Designing a minibinder against a helix-turn-helix DNA binding domain protein

Target sequence: MTTIAARPLNVIANEIKRDWAKPFYGAAPYLDAMAALGDIDERYGCYSAEFIVLGFLANSGSWRGQVARRIKKELTDILG

Starting binder sequence: SPSSRDSLKARVAAFLLKKAIRELLRRSNSPDATPEQSAKANATIEKAFNRFKRDAKAAGSKVTFKDVIEAVVNGKGLDPIDEELAKKYGN

Folding the sequences together gives this model.
Amino acid sequence: MTTIAARPLNVIANEIKRDWAKPFYGAAPYLDAMAALGDIDERYGCYSAEFIVLGFLANSGSWRGQVARRIKKELTDILG
Amino acid sequence: SPSSRDSLKARVAAFLLKKAIRELLRRSNSPDATPEQSAKANATIEKAFNRFKRDAKAAGSKVTFKDVIEAVVNGKGLDPIDEELAKKYGN
Repeated sequence: MTTIAARPLNVIANEIKRDWAKPFYGAAPYLDAMAALGDIDERYGCYSAEFIVLGFLANSGSWRGQVARRIKKELTDILG
Repeated sequence: SPSSRDSLKARVAAFLLKKAIRELLRRSNSPDATPEQSAKANATIEKAFNRFKRDAKAAGSKVTFKDVIEAVVNGKGLDPIDEELAKKYGN
């Protein structure tokens, strides 16, 4: 099956770090964890990648702009 | 309206996850949110996430994390009973 594959979470995390140079302190641990993850089905220690992504999104309220809107939609779609 | 109690458990869990996400988003929009406030909100979202994942799976619910997040972002009700649940648990 050919799929339109989601970008790896670590690739997305690196783009976030470039756009949001000083992330809200509540988002930073989730963002760091995302940088160590590839697939949404992976785990980060005792936490699922799903929880890590959801935690990042929930802590991203102060992150704004065109890049932020695009990536938040992308992550929400990955959660699906 | 829902036809089973297992469905109701999943609907309550989805509401609580929506509420937890909304609360944490509100706090993260404030640049003066304290680490203590954030820790409490993150503990709440972890519990709500685990509850939703468990109860939605048990009920065979089709409601997804995406549905919950979009309900928060768009300000829409996720479920007809959300108004009643808001009276019980807060909005």

The target is a helix-turn-helix DNA binding domain protein. Its site has a largely nonpolar middle (Tyr30, Phe51, Leu54, Gly55 and Ala58) beside the polar Asn59. Phe24 and Tyr25 lie on one flank, and Glu50 and the chain's end, Thr76 to Gly80, on the other. The 91-residue binder meets this surface with three helices.

All structures here are computed, and each effect on binding is a judgment drawn from how a model rates the interface, with nothing measured. Each design is compared with the reference, the best design so far, which is initially the starting binder.

1. What does Ile21 to Val do in the binder's first helix? Prediction: Computed binding goes down sharply. Ile21 rests against target Leu54, and with Val the binder cannot be placed reliably. Val is only one carbon smaller, which suggests that this nonpolar contact depends on reach.

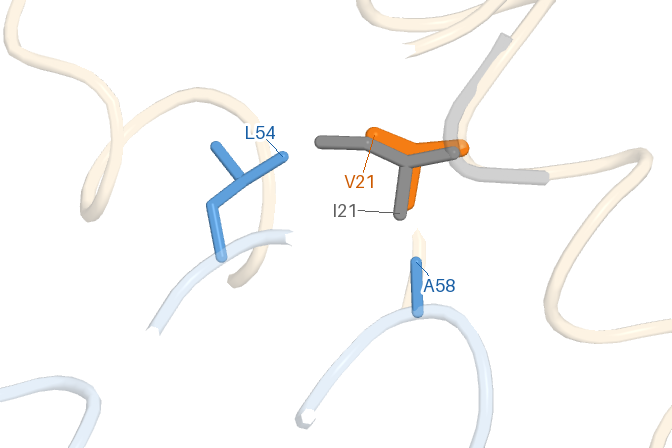
Ile21 to Val overlaid on the reference pose, with the old side chain gray, the new one orange, and target Leu54 and Ala58 blue. Only one of the repeated predictions is pictured each time, with dashes for its possible hydrogen bonds; the discussion ignores those that don't recur across predictions.

2. How does Asn42 to Gln, in the binder's second helix, fare? Prediction: The design is far inferior by the score. Asn42 hydrogen bonds to target Tyr30 and Asn59 and also lies against Tyr30, whereas Gln gives no dependable complex. Gln keeps the amide, but its extra carbon probably carries that group out of position.

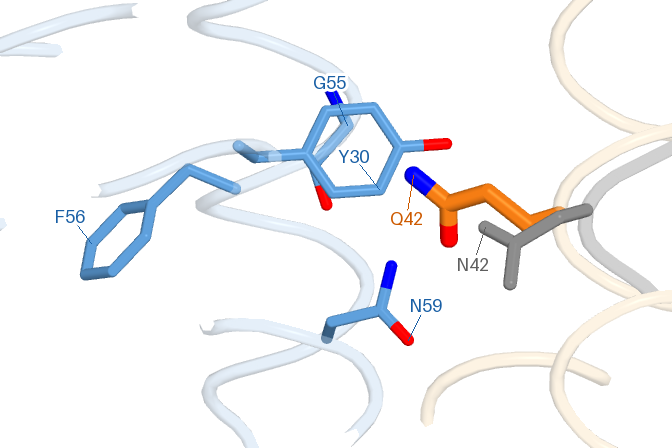
Asn42 to Gln overlaid on the reference pose, with target Tyr30, Gly55, Phe56 and Asn59.

3. What follows from Leu25 to Glu in the first helix? Prediction: Predicted binding is much weaker. Leu25 packs against target Ala58, and their backbones share a hydrogen bond, but Glu hardly reaches Ala58. Binder Ser28 loses hydrogen bonds to target Gly61 and Ser62, and binder Ala33 leaves target Phe24, although binder Ile21 and Phe49 gain contacts with target Ala58 and Leu54, respectively. A charge likely suits this nonpolar spot poorly.

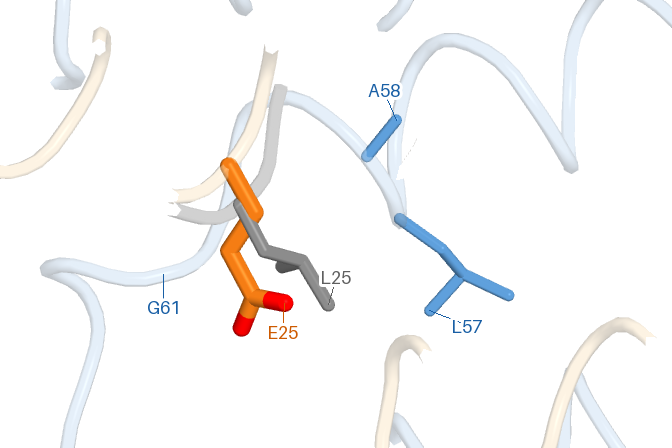
Leu25 to Glu, with target Leu57, Ala58 and Gly61.

4. What about Ile45 to Asn in the second helix? Prediction: This design is predicted to bind far more weakly. Ile45 leans on target Leu54, and no trustworthy arrangement emerges with Asn. Burying a polar amide against a leucine, which offers it no side-chain hydrogen bond, is presumably costly.

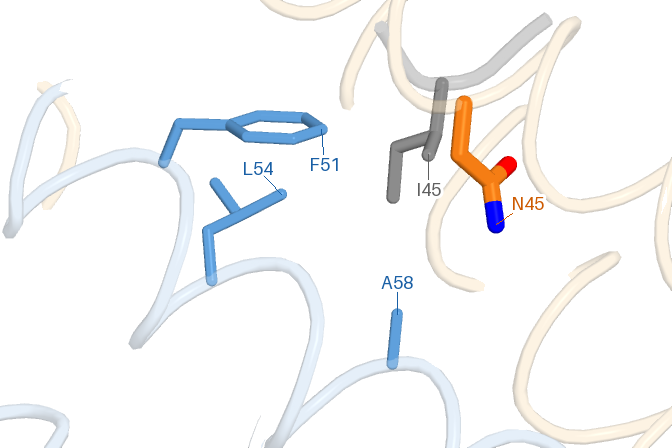
Ile45 to Asn overlaid on the reference pose, with target Phe51, Leu54 and Ala58.

5. What is the effect of Leu17 to Gly in the first helix? Prediction: Computed binding goes down steeply. Leu17 touches target Leu54, while the Gly design has no reliable placement. Gly both removes the side chain and tends to destabilize helices, and either could be responsible.

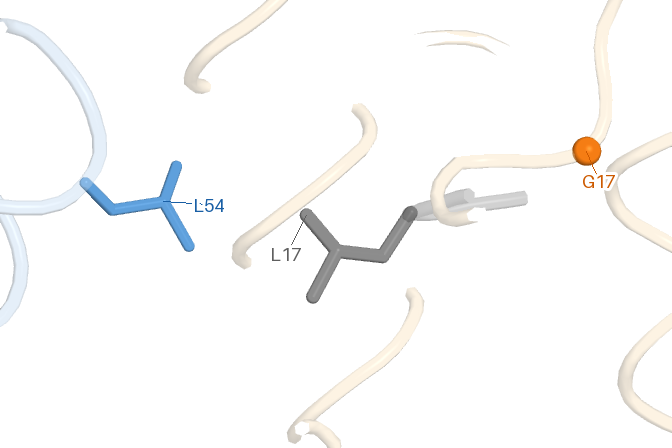
Leu17 to Gly overlaid on the reference pose, with target Leu54.

6. How does the binder respond to Asn42 to Ile? Prediction: Its predicted binding is far weaker. The Ile side chain cannot form Asn's hydrogen bonds to target Tyr30 and Asn59, which may be why no convincing complex is found.

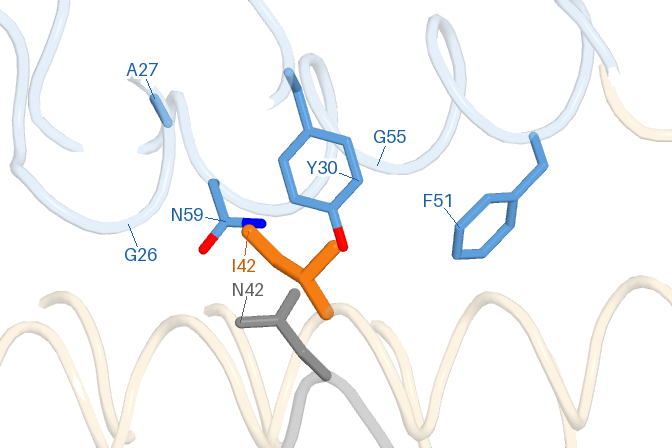
Asn42 to Ile overlaid on the reference pose, with target residues including Tyr30, Phe51 and Asn59.

7. What does Ser38 to Val do in the second helix? Prediction: Computed binding goes up. Ser38 touches target Tyr25 and hydrogen bonds to it, while Val gives up that bond and packs against both Phe24 and Tyr25. Binder Ser28 loses its hydrogen bond to target Ser62, and binder Ala33 its contact with Phe24. Nonpolar packing against the two rings seems to outweigh these losses. Val38 is carried forward in the new reference.

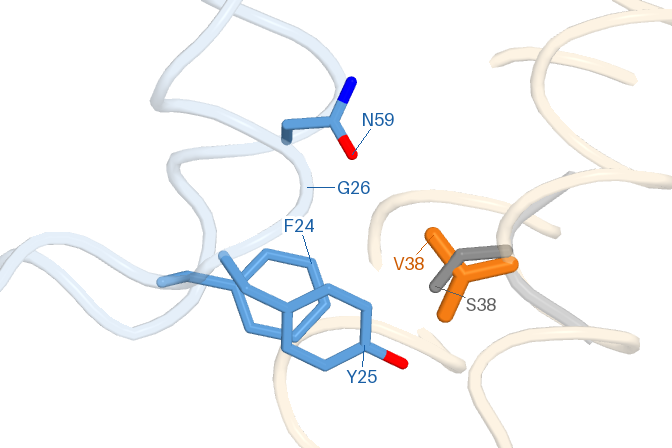
Ser38 to Val, with target Phe24, Tyr25, Gly26 and Asn59.

8. What follows from Ile45 to Phe? Prediction: The design is predicted to bind more tightly. Where Ile meets only target Leu54, Phe reaches Tyr30, Phe51, Leu54 and Gly55. The binder's third helix also gains contacts: Lys66 with target Leu79, Ile69 with target Leu57, and Glu70 with target Thr76. The larger nonpolar ring plausibly fills the space over Gly55, which has no side chain. Phe45 joins Val38 in the reference.

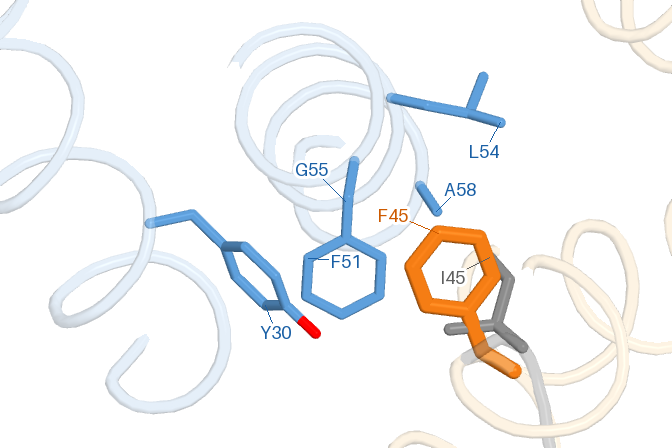
Ile45 to Phe, with target Tyr30, Phe51, Leu54, Gly55 and Ala58.

9. How does Pro35 to Ala, at the start of the second helix, fare? Prediction: Predicted binding is about the same. Both residues sit against target Tyr25, and Ala adds a backbone hydrogen bond to it with no clear benefit. The proline ring appears dispensable for this contact, but the reference keeps Pro35.

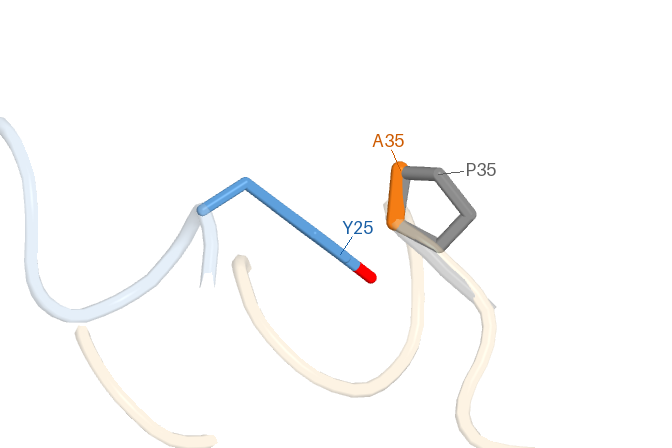
Pro35 to Ala, with target Tyr25.

10. What is the effect of Phe49 to Leu in the second helix? Prediction: By the score, this design is far inferior. Phe49 spans target Glu50, Phe51 and Leu54 in the reference. Leu retains only Glu50, and the binder settles in a different orientation. Being nonpolar is apparently not enough here without the breadth of the ring.

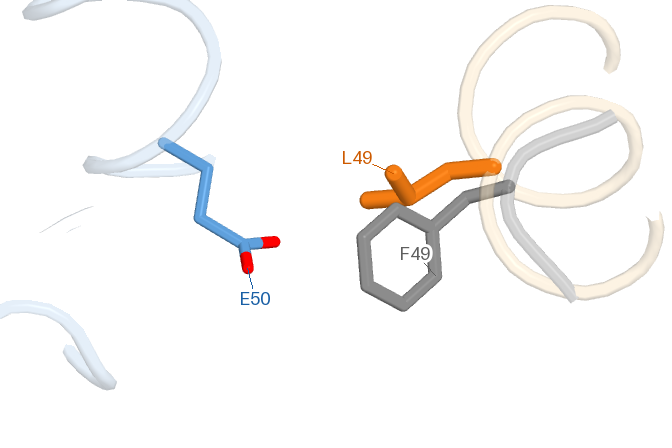
Phe49 to Leu, with the earlier binder overlaid on the new pose beside target Glu50.

11. What about Asn42 to His? Prediction: Computed binding goes down a long way. His can form hydrogen bonds, yet the model finds no reliable way to seat this binder. A bulkier ring probably cannot reproduce the geometry by which Asn links target Tyr30 and Asn59.

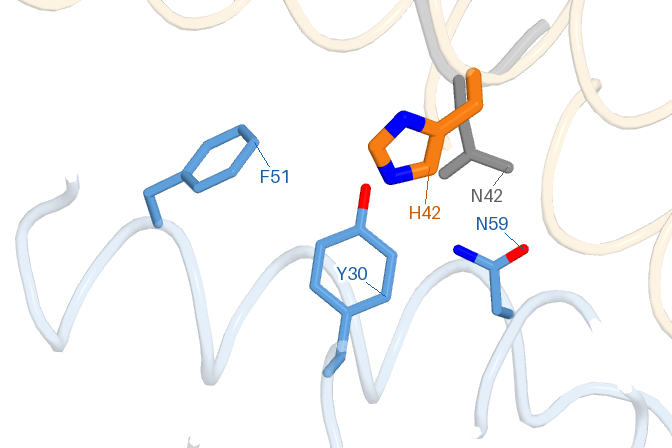
Asn42 to His overlaid on the reference pose, with target Tyr30, Phe51 and Asn59.

12. What does Phe65 to Val do in the third helix? Prediction: The design is roughly level with the reference by the score. Val touches target Glu50, Leu54 and Leu79, just as Phe does. Binder Leu17, by now only grazing Leu54, regains its packing there, while binder Ile69 loses target Thr76. A smaller nonpolar side chain seems sufficient, though Phe65 stays in the reference.

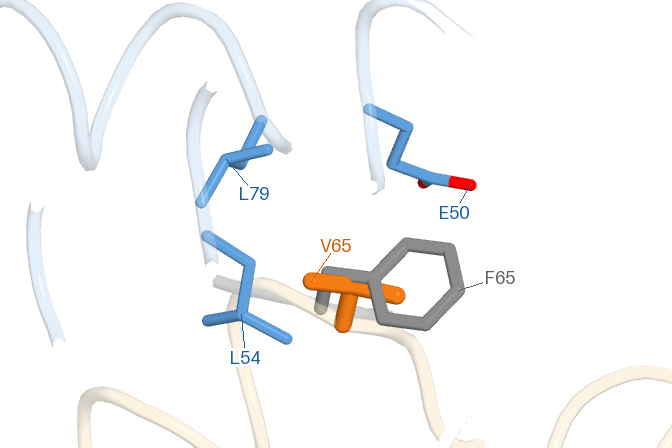
Phe65 to Val, with target Glu50, Leu54 and Leu79.

13. How does the binder respond to Leu17 to Trp? Prediction: It is predicted to bind much more weakly. Trp presses on target Leu54, which Leu only brushes, and binder Phe45 gains target Ala58. However, binder Ile21 loses both Leu54 and Ala58, and binder Asn42 no longer packs against target Tyr30. The large indole may make its own contact by prying more valuable ones apart.

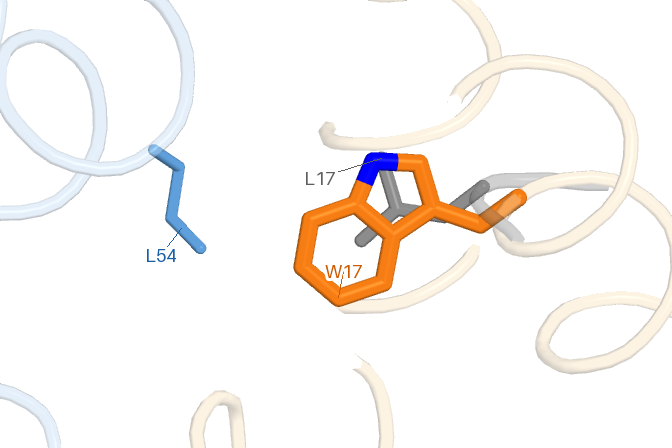
Leu17 to Trp, with target Leu54.

14. What follows from Phe49 to Val? Prediction: Predicted binding is far weaker. Val loses target Phe51 and Leu54 and scarcely reaches Glu50, and the binder again sits differently. Together with the Leu result, this suggests that the ring helps fix the binder's orientation.

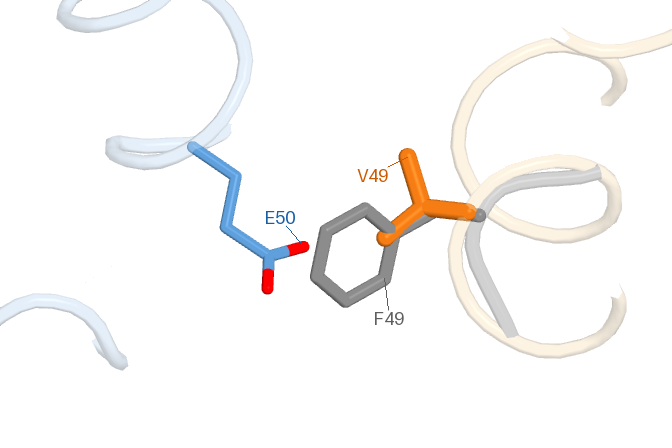
Phe49 to Val, with the earlier binder overlaid on the new pose beside target Glu50.

15. How does Lys66 to Ile, in the third helix, fare? Prediction: Computed binding goes down sharply. Lys66 lies along target Thr76, Asp77, Leu79 and Gly80 and forms a salt bridge with Asp77, whereas Ile merely grazes Gly80. Binder Thr64 and Glu70 lose their packing against Gly80 and Thr76, respectively, and binder Ile69 trades target Leu57 for Leu79. Both length and positive charge probably matter, though this edit cannot separate them.

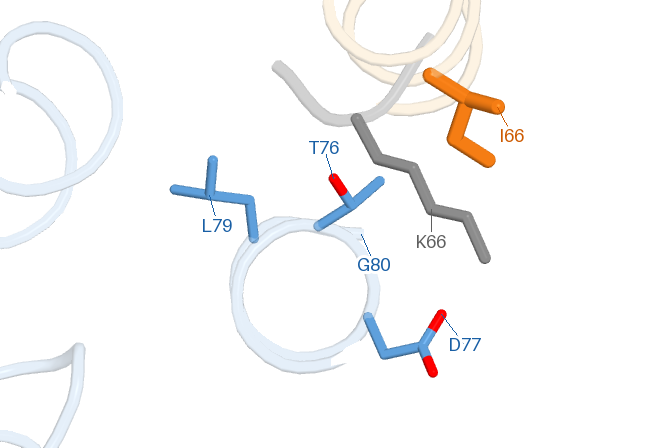
Lys66 to Ile, with target Thr76, Asp77, Leu79 and Gly80.

16. What is the effect of Asn42 to Leu? Prediction: The design is greatly inferior by the score. Leu resembles Asn in shape but cannot hydrogen bond to target Tyr30 and Asn59, and no dependable complex results. Taken with Gln, Ile and His, this implies that the position needs both the short reach and the polarity of Asn.

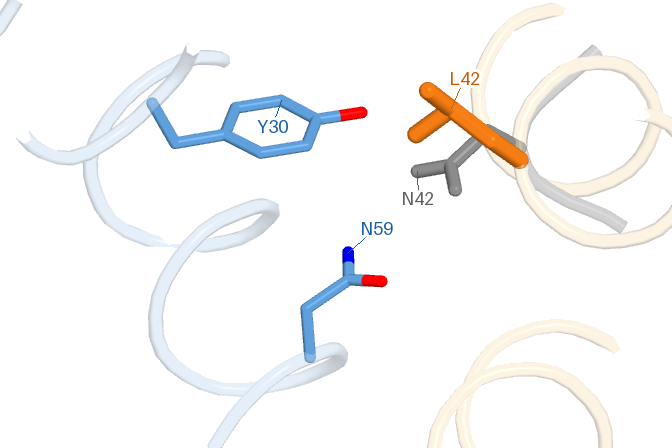
Asn42 to Leu overlaid on the reference pose, with target Tyr30 and Asn59.

The best design overall is design 8, which combines Ser38 to Val with Ile45 to Phe. Its predicted binding is far stronger than the starting binder's, and its interface is modelled with confidence.

Final binder sequence: SPSSRDSLKARVAAFLLKKAIRELLRRSNSPDATPEQVAKANATFEKAFNRFKRDAKAAGSKVTFKDVIEAVVNGKGLDPIDEELAKKYGN

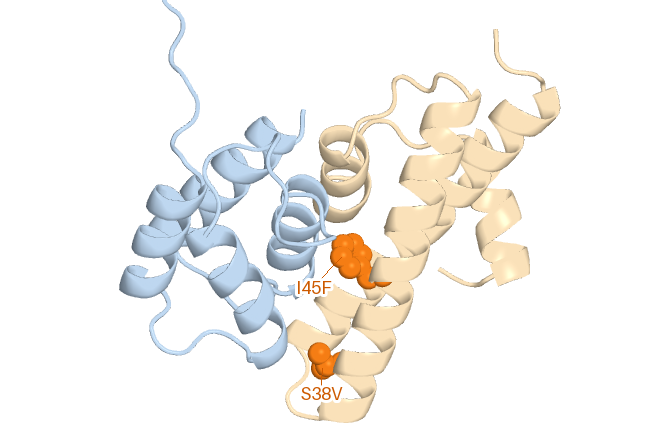
The whole final complex, with the target pale blue, the binder pale orange, and the edited side chains Val38 and Phe45 as orange spheres.

What does this target want from a binder? The predictions favor nonpolar cover around target Phe51, Leu54 and Ala58, supplied by aromatic rings at binder positions 45 and 49 and by binder Ile21 and Leu25. Beside that patch they favor binder Asn42, whose short amide links target Tyr30 and Asn59. On the flanks, binder Val38 suits target Phe24 and Tyr25, and the long, positive binder Lys66 suits target Asp77 and its neighbors.

Binder positions 35 and 65 look more forgiving, accepting Ala and Val, respectively. The predictions argue against placing polar or charged groups on the nonpolar patch, shrinking binder Ile21 or Phe49, replacing binder Asn42, exchanging binder Lys66 for a shorter nonpolar residue, or taking binder Leu17 to either extreme of size.